Researcher: The site on this target mixes greasy and charged surface. Aromatic side chains on a helix lie close to acidic and basic ones, with a strand and several loops alongside. A binder has to bury the greasy part without leaving charges unpaired. What are we working with?

Modeller: The target is a DUF4878 domain-containing protein from Chryseobacterium, and the binder is a nanobody. Every structure and every verdict here is computed; no binding has been measured.

Target sequence: MENQIDLNYENNIAIHIHFFLAFINNFKSQETPLITVVKLISAEEQVDFDVARNYININKVYKDIPENKRKSTWEEFVTFKKNLGKDKKFTNSFKYYDYNIRESINENSSKVEFMSTIPSSKIQSIIYHLELEKKHWIVTSIEYIKRL
Starting nanobody, the first baseline: QVQLVETGGGLVQAGGSLRLSCAASGRTFSKFAMAWFRQAPGTEREFVALIFNKDGAIYADSVKGRFVISRDNDKNMAYLQMNSLKSEDTAIYYCGAADLLFFPSARRASSIDYWGQGTQVTVSS

Computed backbone of the complex, before any changes:
């Protein structure tokens, strides 16, 4: 009973929010955590770091790297991932349908998890952690979970 | 398959310096993140340093500013320059290799795919 009531309340709020946002500005869609992650991945695949930096806080993602080295470390890791796709076109390019996707939101923080559906993949899942900064979801941490 | 061999360990006085080397053979070296861990008697292996590329290095807080990790992909070598050594740095030092795709997580020993046999570093006061 309690869970059903909570779900109906949350569903009604979500529908109202989506309708309100669509009504006031269809040309400037509100970004969800998943939309932020998809835009980040797309910009990185295009090697457009100027666009990509709108969706990621590299200072938080690479906090263990000295500040003056964070940008170059990020760019080299992105380039490495892209070059893996060129060598093995079936396994290293991002393919949405290779993953089950789970999104969770808790007020000012969120998580987007890509859970691999490919048994032979080295990746079990990729987890993007996001924080809400000035009305925008921004990636602040990324975890690659290795399949054993 | 990758085989790792550490060299350069030994006895050194506190405040001194030592340089460890890790020679890798086998599969493509440039596809691995290279790491150093250490283990003192009665403890678990402890993360020391990790290198993705020449700019992408991560250090444990206890060694920041004193240790420098580096790599030479042409020679299949990783290095750990250890300066300002303290008695607390006494341990067996292990070279490790992890698939570079998992670079952000390679601080954990469980993420390491291949280990060397280790080299002893002893810092005397």
């Amino acid at each position: 009973m309690e869970n059903q009531i909570d779900l109906n309340y949350e569903n009604n709020i979500a529908i109202h929010i989506h309708f309100f946002l669509a009504f006031i500005n269809n040309f400037k869609s509100q970004e969800t955590p998943l939309i932020t992650v998809v835009k980040l991945i797309s910009a990185e695949e295009q090697v457009d770091f100027d666009v990509a930096r709108n969706y990621i806080n590299i200072n938080k993602v690479y906090k263990d790297i000295p500040e003056n080295k964070r940008k170059s470390t990020w760019e080299e890791f992105v380039t490495f991932k892209k070059n893996l796709g060129k060598d093995k076109k079936f396994t290293n390019s991002f393919k949405y349908y290779d993953y089950n996707i789970r999104e969770s939101i808790n007020e000012n923080s969120s998580k987007v998890e890509f859970m691999s559906t490919i048994p032979s993949s080295k990746i079990q899942s990729i987890i993007y952690h996001l924080e809400l900064e000035k009305k925008h979801w921004i990636v602040t941490s990324i975890e690659y979970i290795k399949r054993l | 398959q990758v085989q790792l061999v550490e060299t350069g360990g030994g006895l050194v006085q506190a405040g001194g310096s030592l340089r460890l080397s890790c020679a890798a053979s086998g599969r493509t070296f440039s596809k691995f993140a290279m790491a150093w861990f250490r283990q003192a008697p009665g403890t678990e292996r402890e993360f020391v340093a990790l290198i993705f590329n020449k700019d992408g290095a991560i250090y444990a807080d206890s060694v920041k500013g004193r240790f420098v990790i580096s790599r030479d992909n042409d020679k299949n070598m990783a290095y750990l320059q250890m300066n300002s050594l303290k008695s607390e740095d006494t341990a067996i030092y292990y070279c490790g290799a992890a698939d570079l795709l998992f670079f952000p997580s390679a601080r954990r020993a469980s993420s390491i795919d291949y280990w060397g046999q280790g080299t002893q570093v002893t810092v005397s006061s």

Residues are numbered sequentially along each chain, not by an antibody scheme. The target's helices supply Glu76, Phe77, Phe80 and Lys81, its strands Tyr144, Ile145 and Lys146, and its loops Tyr62, Asp64, Ile65, Lys69, Lys122 and Ile123. The nanobody meets them mainly with CDR2 and CDR3.

Researcher: Start in CDR2, with the substitution F52Y. It keeps the ring and adds a hydroxyl. What happens?

Modeller: It scores below the baseline, which stays as it is. The binder's Phe52 rests against Glu76 and Phe77 of the target, whereas Tyr52 has no confidently placed contact. The added polar group may suit this partly greasy spot poorly.

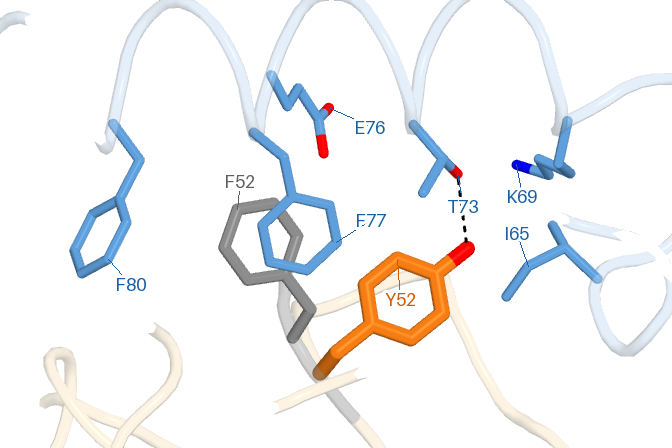
F52Y, with the old side chain in gray, the new one in orange and target residues Ile65, Lys69, Thr73, Glu76, Phe77 and Phe80 in blue. The close-ups each come from a single predicted structure, whose polar contacts are dashed; a bond that most other predictions lack is treated as absent in the text.

Researcher: Next, CDR3. L100R swaps a greasy side chain for a long, positively charged one.

Modeller: This one is predicted to boost binding by a large margin, and it becomes the baseline. Leu100 packs against the target's Phe80. Arg100 keeps that contact and adds a salt bridge to Glu76, so the likely benefit is a positive charge facing a negative one. Nearby, the binder's Phe52 shifts from Glu76 to Thr73.

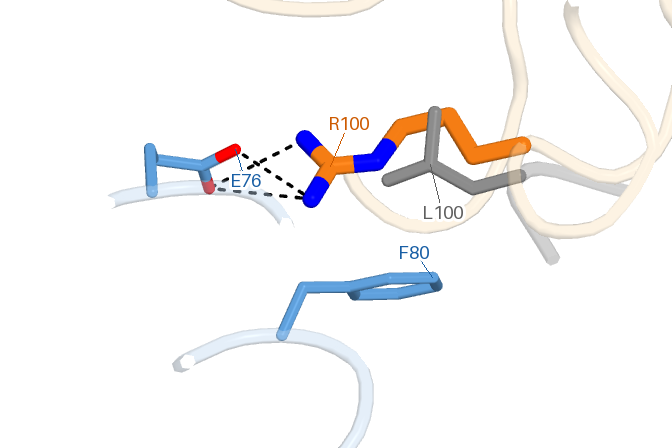
L100R beside target residues Glu76 and Phe80.

Researcher: With Arg100 in place, four substitutions go in together: G56I in CDR2, and F103Y, R107Y and S111N in CDR3.

Modeller: The modelled interface deteriorates badly, and the baseline is unchanged. Before the trial, Phe103 packs on Tyr62 and Phe77 of the target, Arg107 forms a salt bridge with Asp64, and the backbone of Ser111 hydrogen-bonds to Lys146. Gly56 makes only slight contact with Ile65 and Thr73. None of the four replacements has a confident placement. Tyr107 cannot supply the positive charge that pairs with Asp64, which may contribute, but the trial can't separate the four effects.

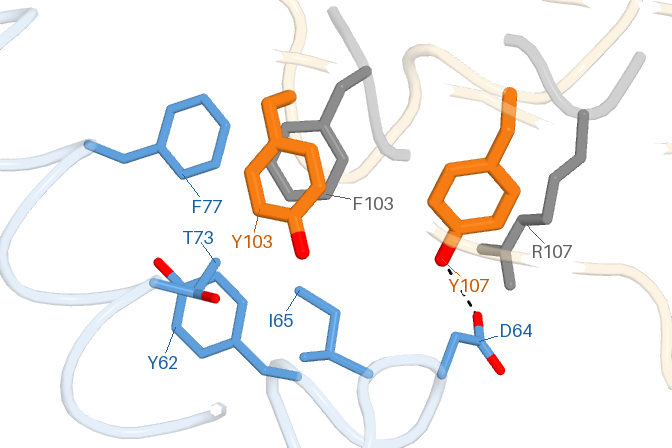
F103Y and R107Y near target residues Tyr62, Asp64, Ile65, Thr73 and Phe77.

Researcher: Another group of four: K31R in CDR1, with L101I, F102W and S111D in CDR3. Most of these look conservative.

Modeller: Even so, the combination is far inferior by the score, and the baseline holds. Ile101 still touches Lys81 and Tyr144 of the target but loses Ile123. Trp102 keeps Lys122, Ile123, Tyr144 and Lys146 but loses Ile145. At 111, the backbone hydrogen bond to Lys146 disappears, and Asp111 only grazes that lysine. Arg31 contacts Phe90 instead of Phe80. The thinner contact along the target's strands may explain part of the drop; no single substitution can be blamed.

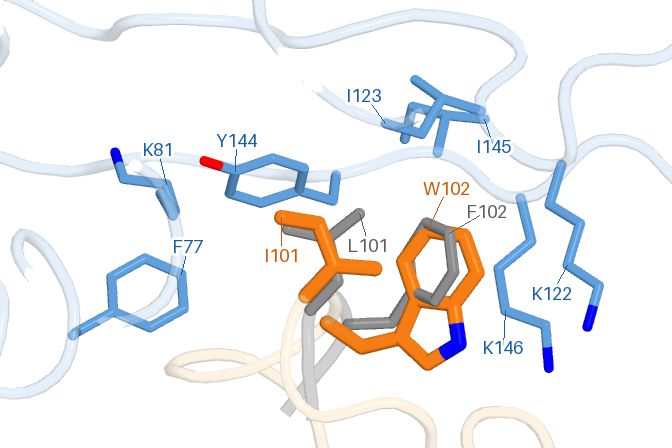
F102W and L101I near target residues Phe77, Lys81, Lys122, Ile123, Tyr144, Ile145 and Lys146.

Researcher: Now D55P and I58L in CDR2, together with F103Y and P104L in CDR3.

Modeller: These are expected to hurt binding severely, so nothing is carried forward. Asp55 has a salt bridge to the target's Lys69 and a hydrogen bond to Ser72. Pro55 has neither, only packing against Ser72 and Glu76. Leu58 retains Ile58's contacts with Asp64 and Ile65, Tyr103 keeps Phe77 but not Tyr62, and Leu104 gains Tyr62. Losing the negative charge opposite Lys69 is a plausible cause, though the other three changes came with it.

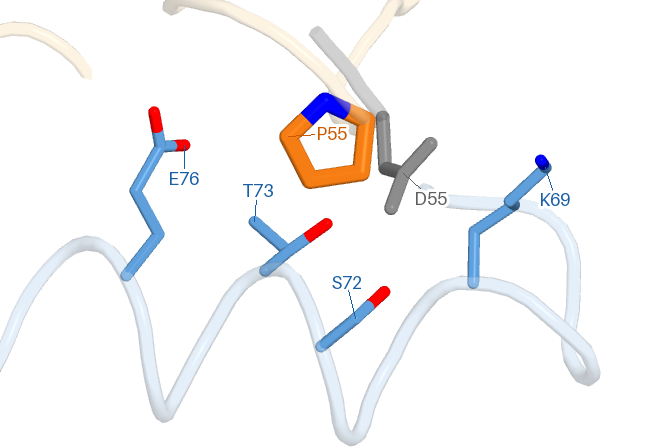
D55P near target residues Lys69, Ser72, Thr73 and Glu76.

Researcher: Back to position 100, where the baseline has Arg. The substitution is R100A, a small side chain with no charge.

Modeller: The modelled interface improves, and Ala100 enters the baseline. The salt bridge to the target's Glu76 is gone, yet Ala100 still packs on Phe80. Phe52 now reaches Glu76 and Phe80, and Asp55 packs on Ser72, while Asn53 gives up its hydrogen bond to Glu76. Perhaps a small residue lets neighbouring side chains settle closer. Either way, a visible salt bridge doesn't guarantee the better score.

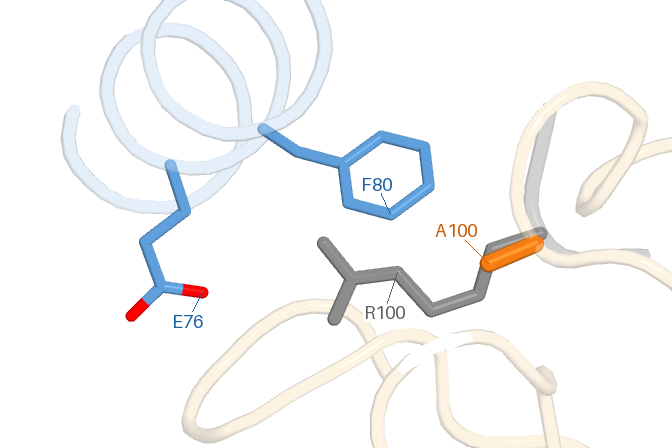
R100A beside target residues Glu76 and Phe80.

Researcher: F103M is tried alone. Met is also greasy, but flexible and without a ring.

Modeller: It falls far below the baseline, which is kept. Phe103 packs on the target's Tyr62 and Phe77; Met103 holds no steady contact with the target. The inference is that an aromatic ring suits these two aromatic neighbours better than a flexible chain does.

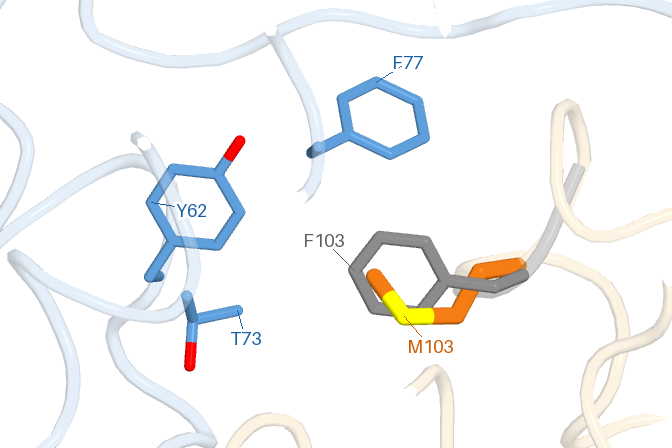
F103M near target residues Tyr62, Thr73 and Phe77.

Researcher: And D99L, which replaces an acid in CDR3 with a greasy residue?

Modeller: Binding is predicted to diminish sharply, so Asp99 stays. It forms a salt bridge with the target's Lys122. Leu99 still packs on Lys122 and adds Phe90, but it has no charge to offer the lysine. That missing charge pair is the likeliest reason, since new contacts elsewhere, including a backbone hydrogen bond from Ser111 to Lys146, don't rescue the score.

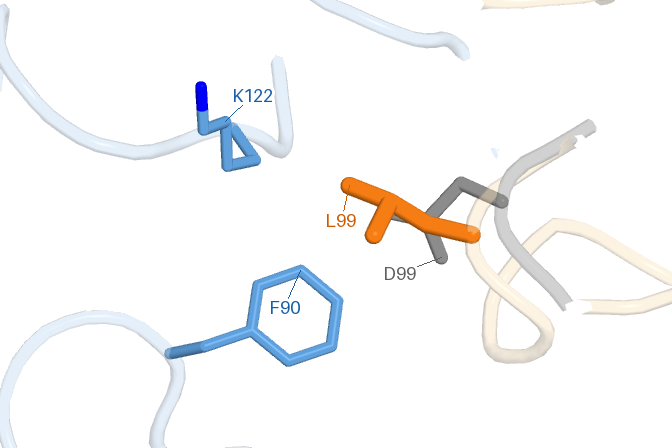
D99L near target residues Phe90 and Lys122.

Researcher: In CDR2, I58M trades a branched greasy side chain for a longer, unbranched one.

Modeller: It is inferior by the score, and Ile58 remains. The contacts at the site itself don't explain this, because Ile58 and Met58 both pack on the target's Asp64 and Ile65. Elsewhere, Asn53 regains a hydrogen bond to Glu76, Asp55 loses Ser72, and Leu101 moves from Phe80 to Lys81.

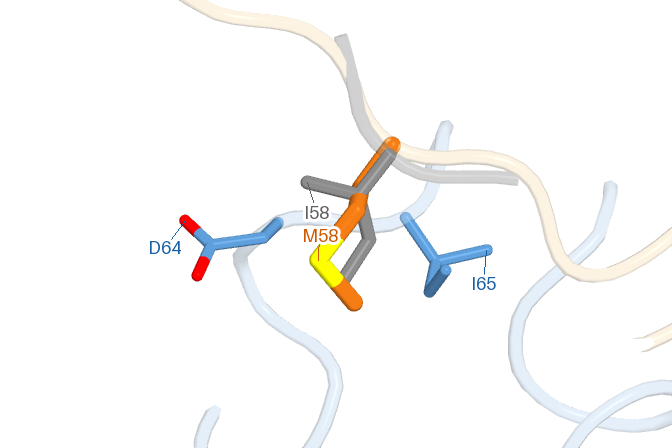
I58M beside target residues Asp64 and Ile65.

Researcher: K54W puts a large aromatic in CDR2 in place of a lysine. Does the extra surface help?

Modeller: No, the substitution is expected to hurt a great deal, and the baseline stands. Lys54 only brushes the target's Glu76, while Trp54 packs against it. Meanwhile the neighbouring Asp55 loses its hydrogen bond to Ser72 and its backbone hydrogen bond to Thr73. The bulk of Trp may push this stretch of CDR2 out of place, costing more than the new contact returns.

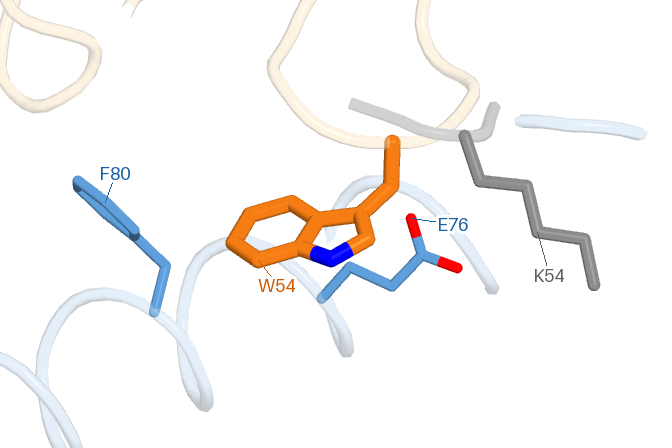
K54W near target residues Glu76 and Phe80.

Researcher: F102V shrinks an aromatic in CDR3 to a small greasy side chain.

Modeller: The result scores far below the baseline, so Phe102 is retained. Phe102 spans Lys122, Ile123, Tyr144, Ile145 and Lys146 on the target. Val102 reaches only Tyr144 and Lys146, probably because it is too small to cover the rest.

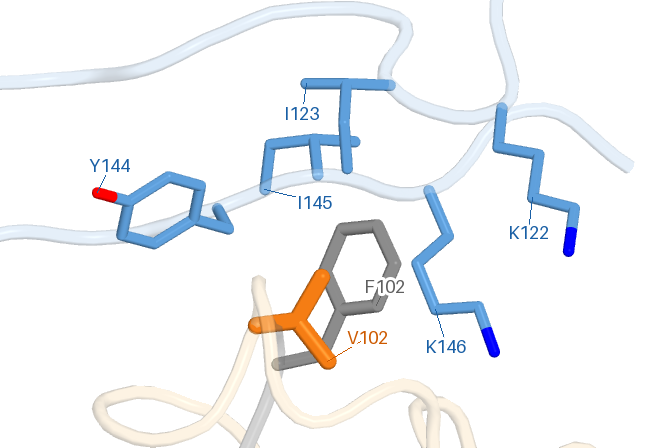
F102V near target residues Lys122, Ile123, Tyr144, Ile145 and Lys146.

Researcher: Position 58 once more, this time I58L on its own. The two side chains are the same size.

Modeller: The score drops, and Ile58 stays in the baseline. Leu58 packs on the same two target residues, Asp64 and Ile65, so again the local contacts give no reason. The only other recorded shift is Leu101 exchanging Phe80 for Lys81.

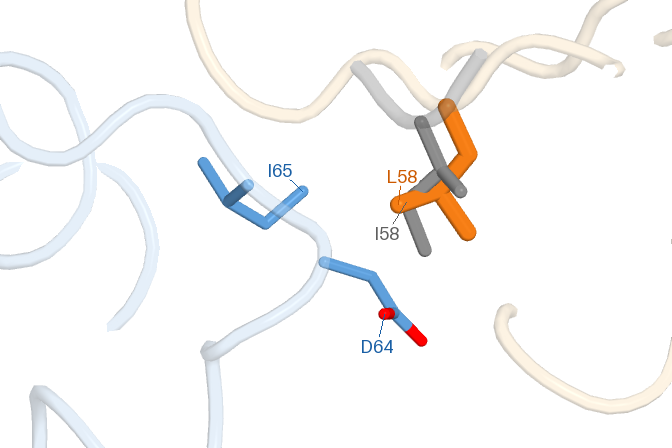
I58L beside target residues Asp64 and Ile65.

Researcher: What about L101M, a greasy swap in the middle of CDR3?

Modeller: The substitution is predicted to weaken binding, and the baseline is unchanged. Leu101 packs on Phe80, Ile123 and Tyr144 of the target. Met101 keeps the last two but trades Phe80 for Lys81. Giving up a greasy neighbour for a charged one is a reasonable, unproven explanation.

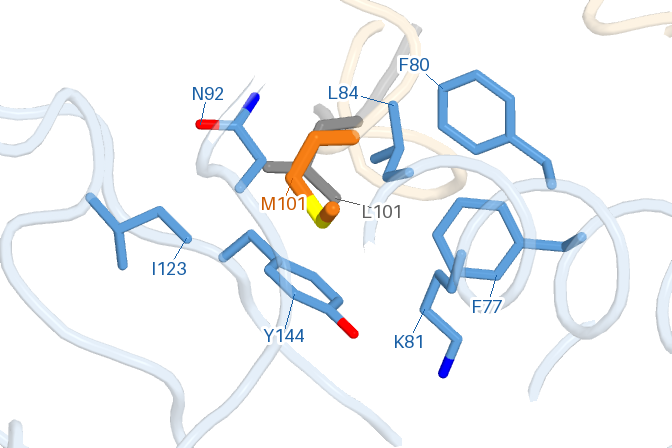
L101M near target residues Phe77, Phe80, Lys81, Leu84, Asn92, Ile123 and Tyr144.

Researcher: Four CDR3 substitutions arrive together: D99N, A100G, S105P and S111Y.

Modeller: Together they are far inferior to the baseline, which stays. Tyr111 gains a good deal: packing on the target's Lys146, a backbone hydrogen bond to it, and a side-chain hydrogen bond to the backbone of Tyr144. But Asn99 loses the salt bridge to Lys122, Gly100 loses Phe80, and position 105 has no steady contact before or after. Asn lacks the charge of Asp, and D99L alone also scores badly, so position 99 is a likely contributor, though not a proven sole cause.

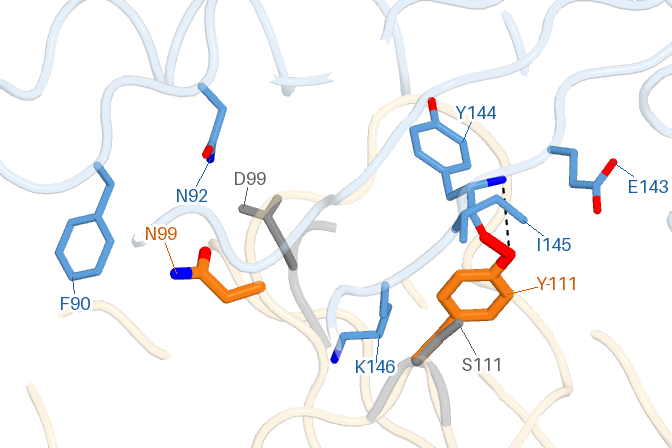
S111Y and D99N, with the old binder laid onto the new pose, near target residues Phe90, Asn92, Glu143, Tyr144, Ile145 and Lys146.

Researcher: Then F52A, N53W and A57T in CDR2, with S105Q in CDR3.

Modeller: This set scores above the baseline and replaces it. Ala52 barely meets the target's Glu76, but Trp53 now packs on Glu76, Phe77 and Phe80, the three residues Phe52 covered. Gln105 adds a side-chain hydrogen bond to the backbone of Tyr144, and Thr57 makes only light contacts. On the other side, Asp55 loses its salt bridge to Lys69, and Phe103 loses Phe77. A large aromatic moving to position 53 may account for much of the gain, but the four changes were not separated.

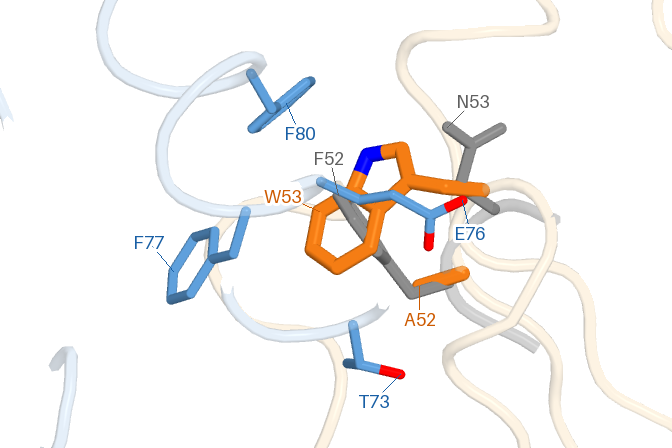
N53W and F52A near target residues Thr73, Glu76, Phe77 and Phe80.

Researcher: So which design is best overall?

Modeller: The one carrying that last set along with Ala100. It is far superior to the starting nanobody by the score, and its modelled interface is confident.

Best design: QVQLVETGGGLVQAGGSLRLSCAASGRTFSKFAMAWFRQAPGTEREFVALIAWKDGTIYADSVKGRFVISRDNDKNMAYLQMNSLKSEDTAIYYCGAADALFFPQARRASSIDYWGQGTQVTVSS

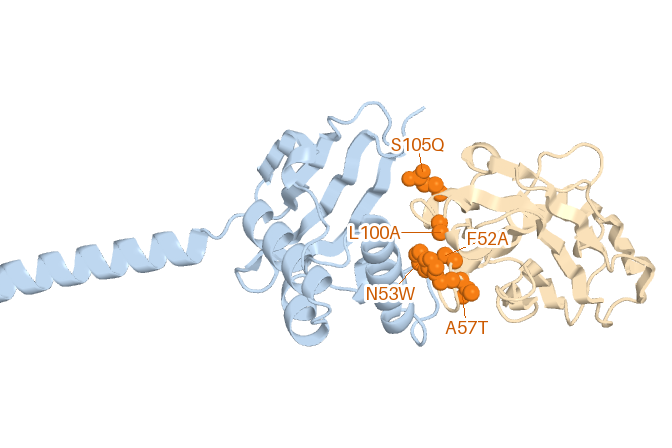
The whole complex, with the target in pale blue, the binder in pale orange and the side chains that differ from the start as orange spheres.

Researcher: What does this target want from a binder?

Modeller: The predictions favor aromatic cover over the helix: Trp53 on Phe77 and Phe80, with the caveat that it was tested only in a group. At 100, small Ala scores above Arg, which scores above Leu. Along the strands, Phe102 should stay large and aromatic, and Leu101 scores above Met. Phe103 should keep its ring: Met fails alone, and Tyr appears only in losing groups.

Charges need partners. Asp99 opposite Lys122 has the firmest support. Arg107 opposite Asp64 and Asp113 opposite Lys146 are also paired in the best model, but Arg107 was changed only in a group and Asp113 never. Asp55 is worth keeping for its hydrogen bonds near Ser72 and Thr73, though its salt bridge to Lys69 proves dispensable in the best design.

Keep Ile58, even though its contacts don't show why. Avoid Trp at 54, and avoid judging a substitution by one new contact: Arg100's salt bridge is surpassed by a plain alanine.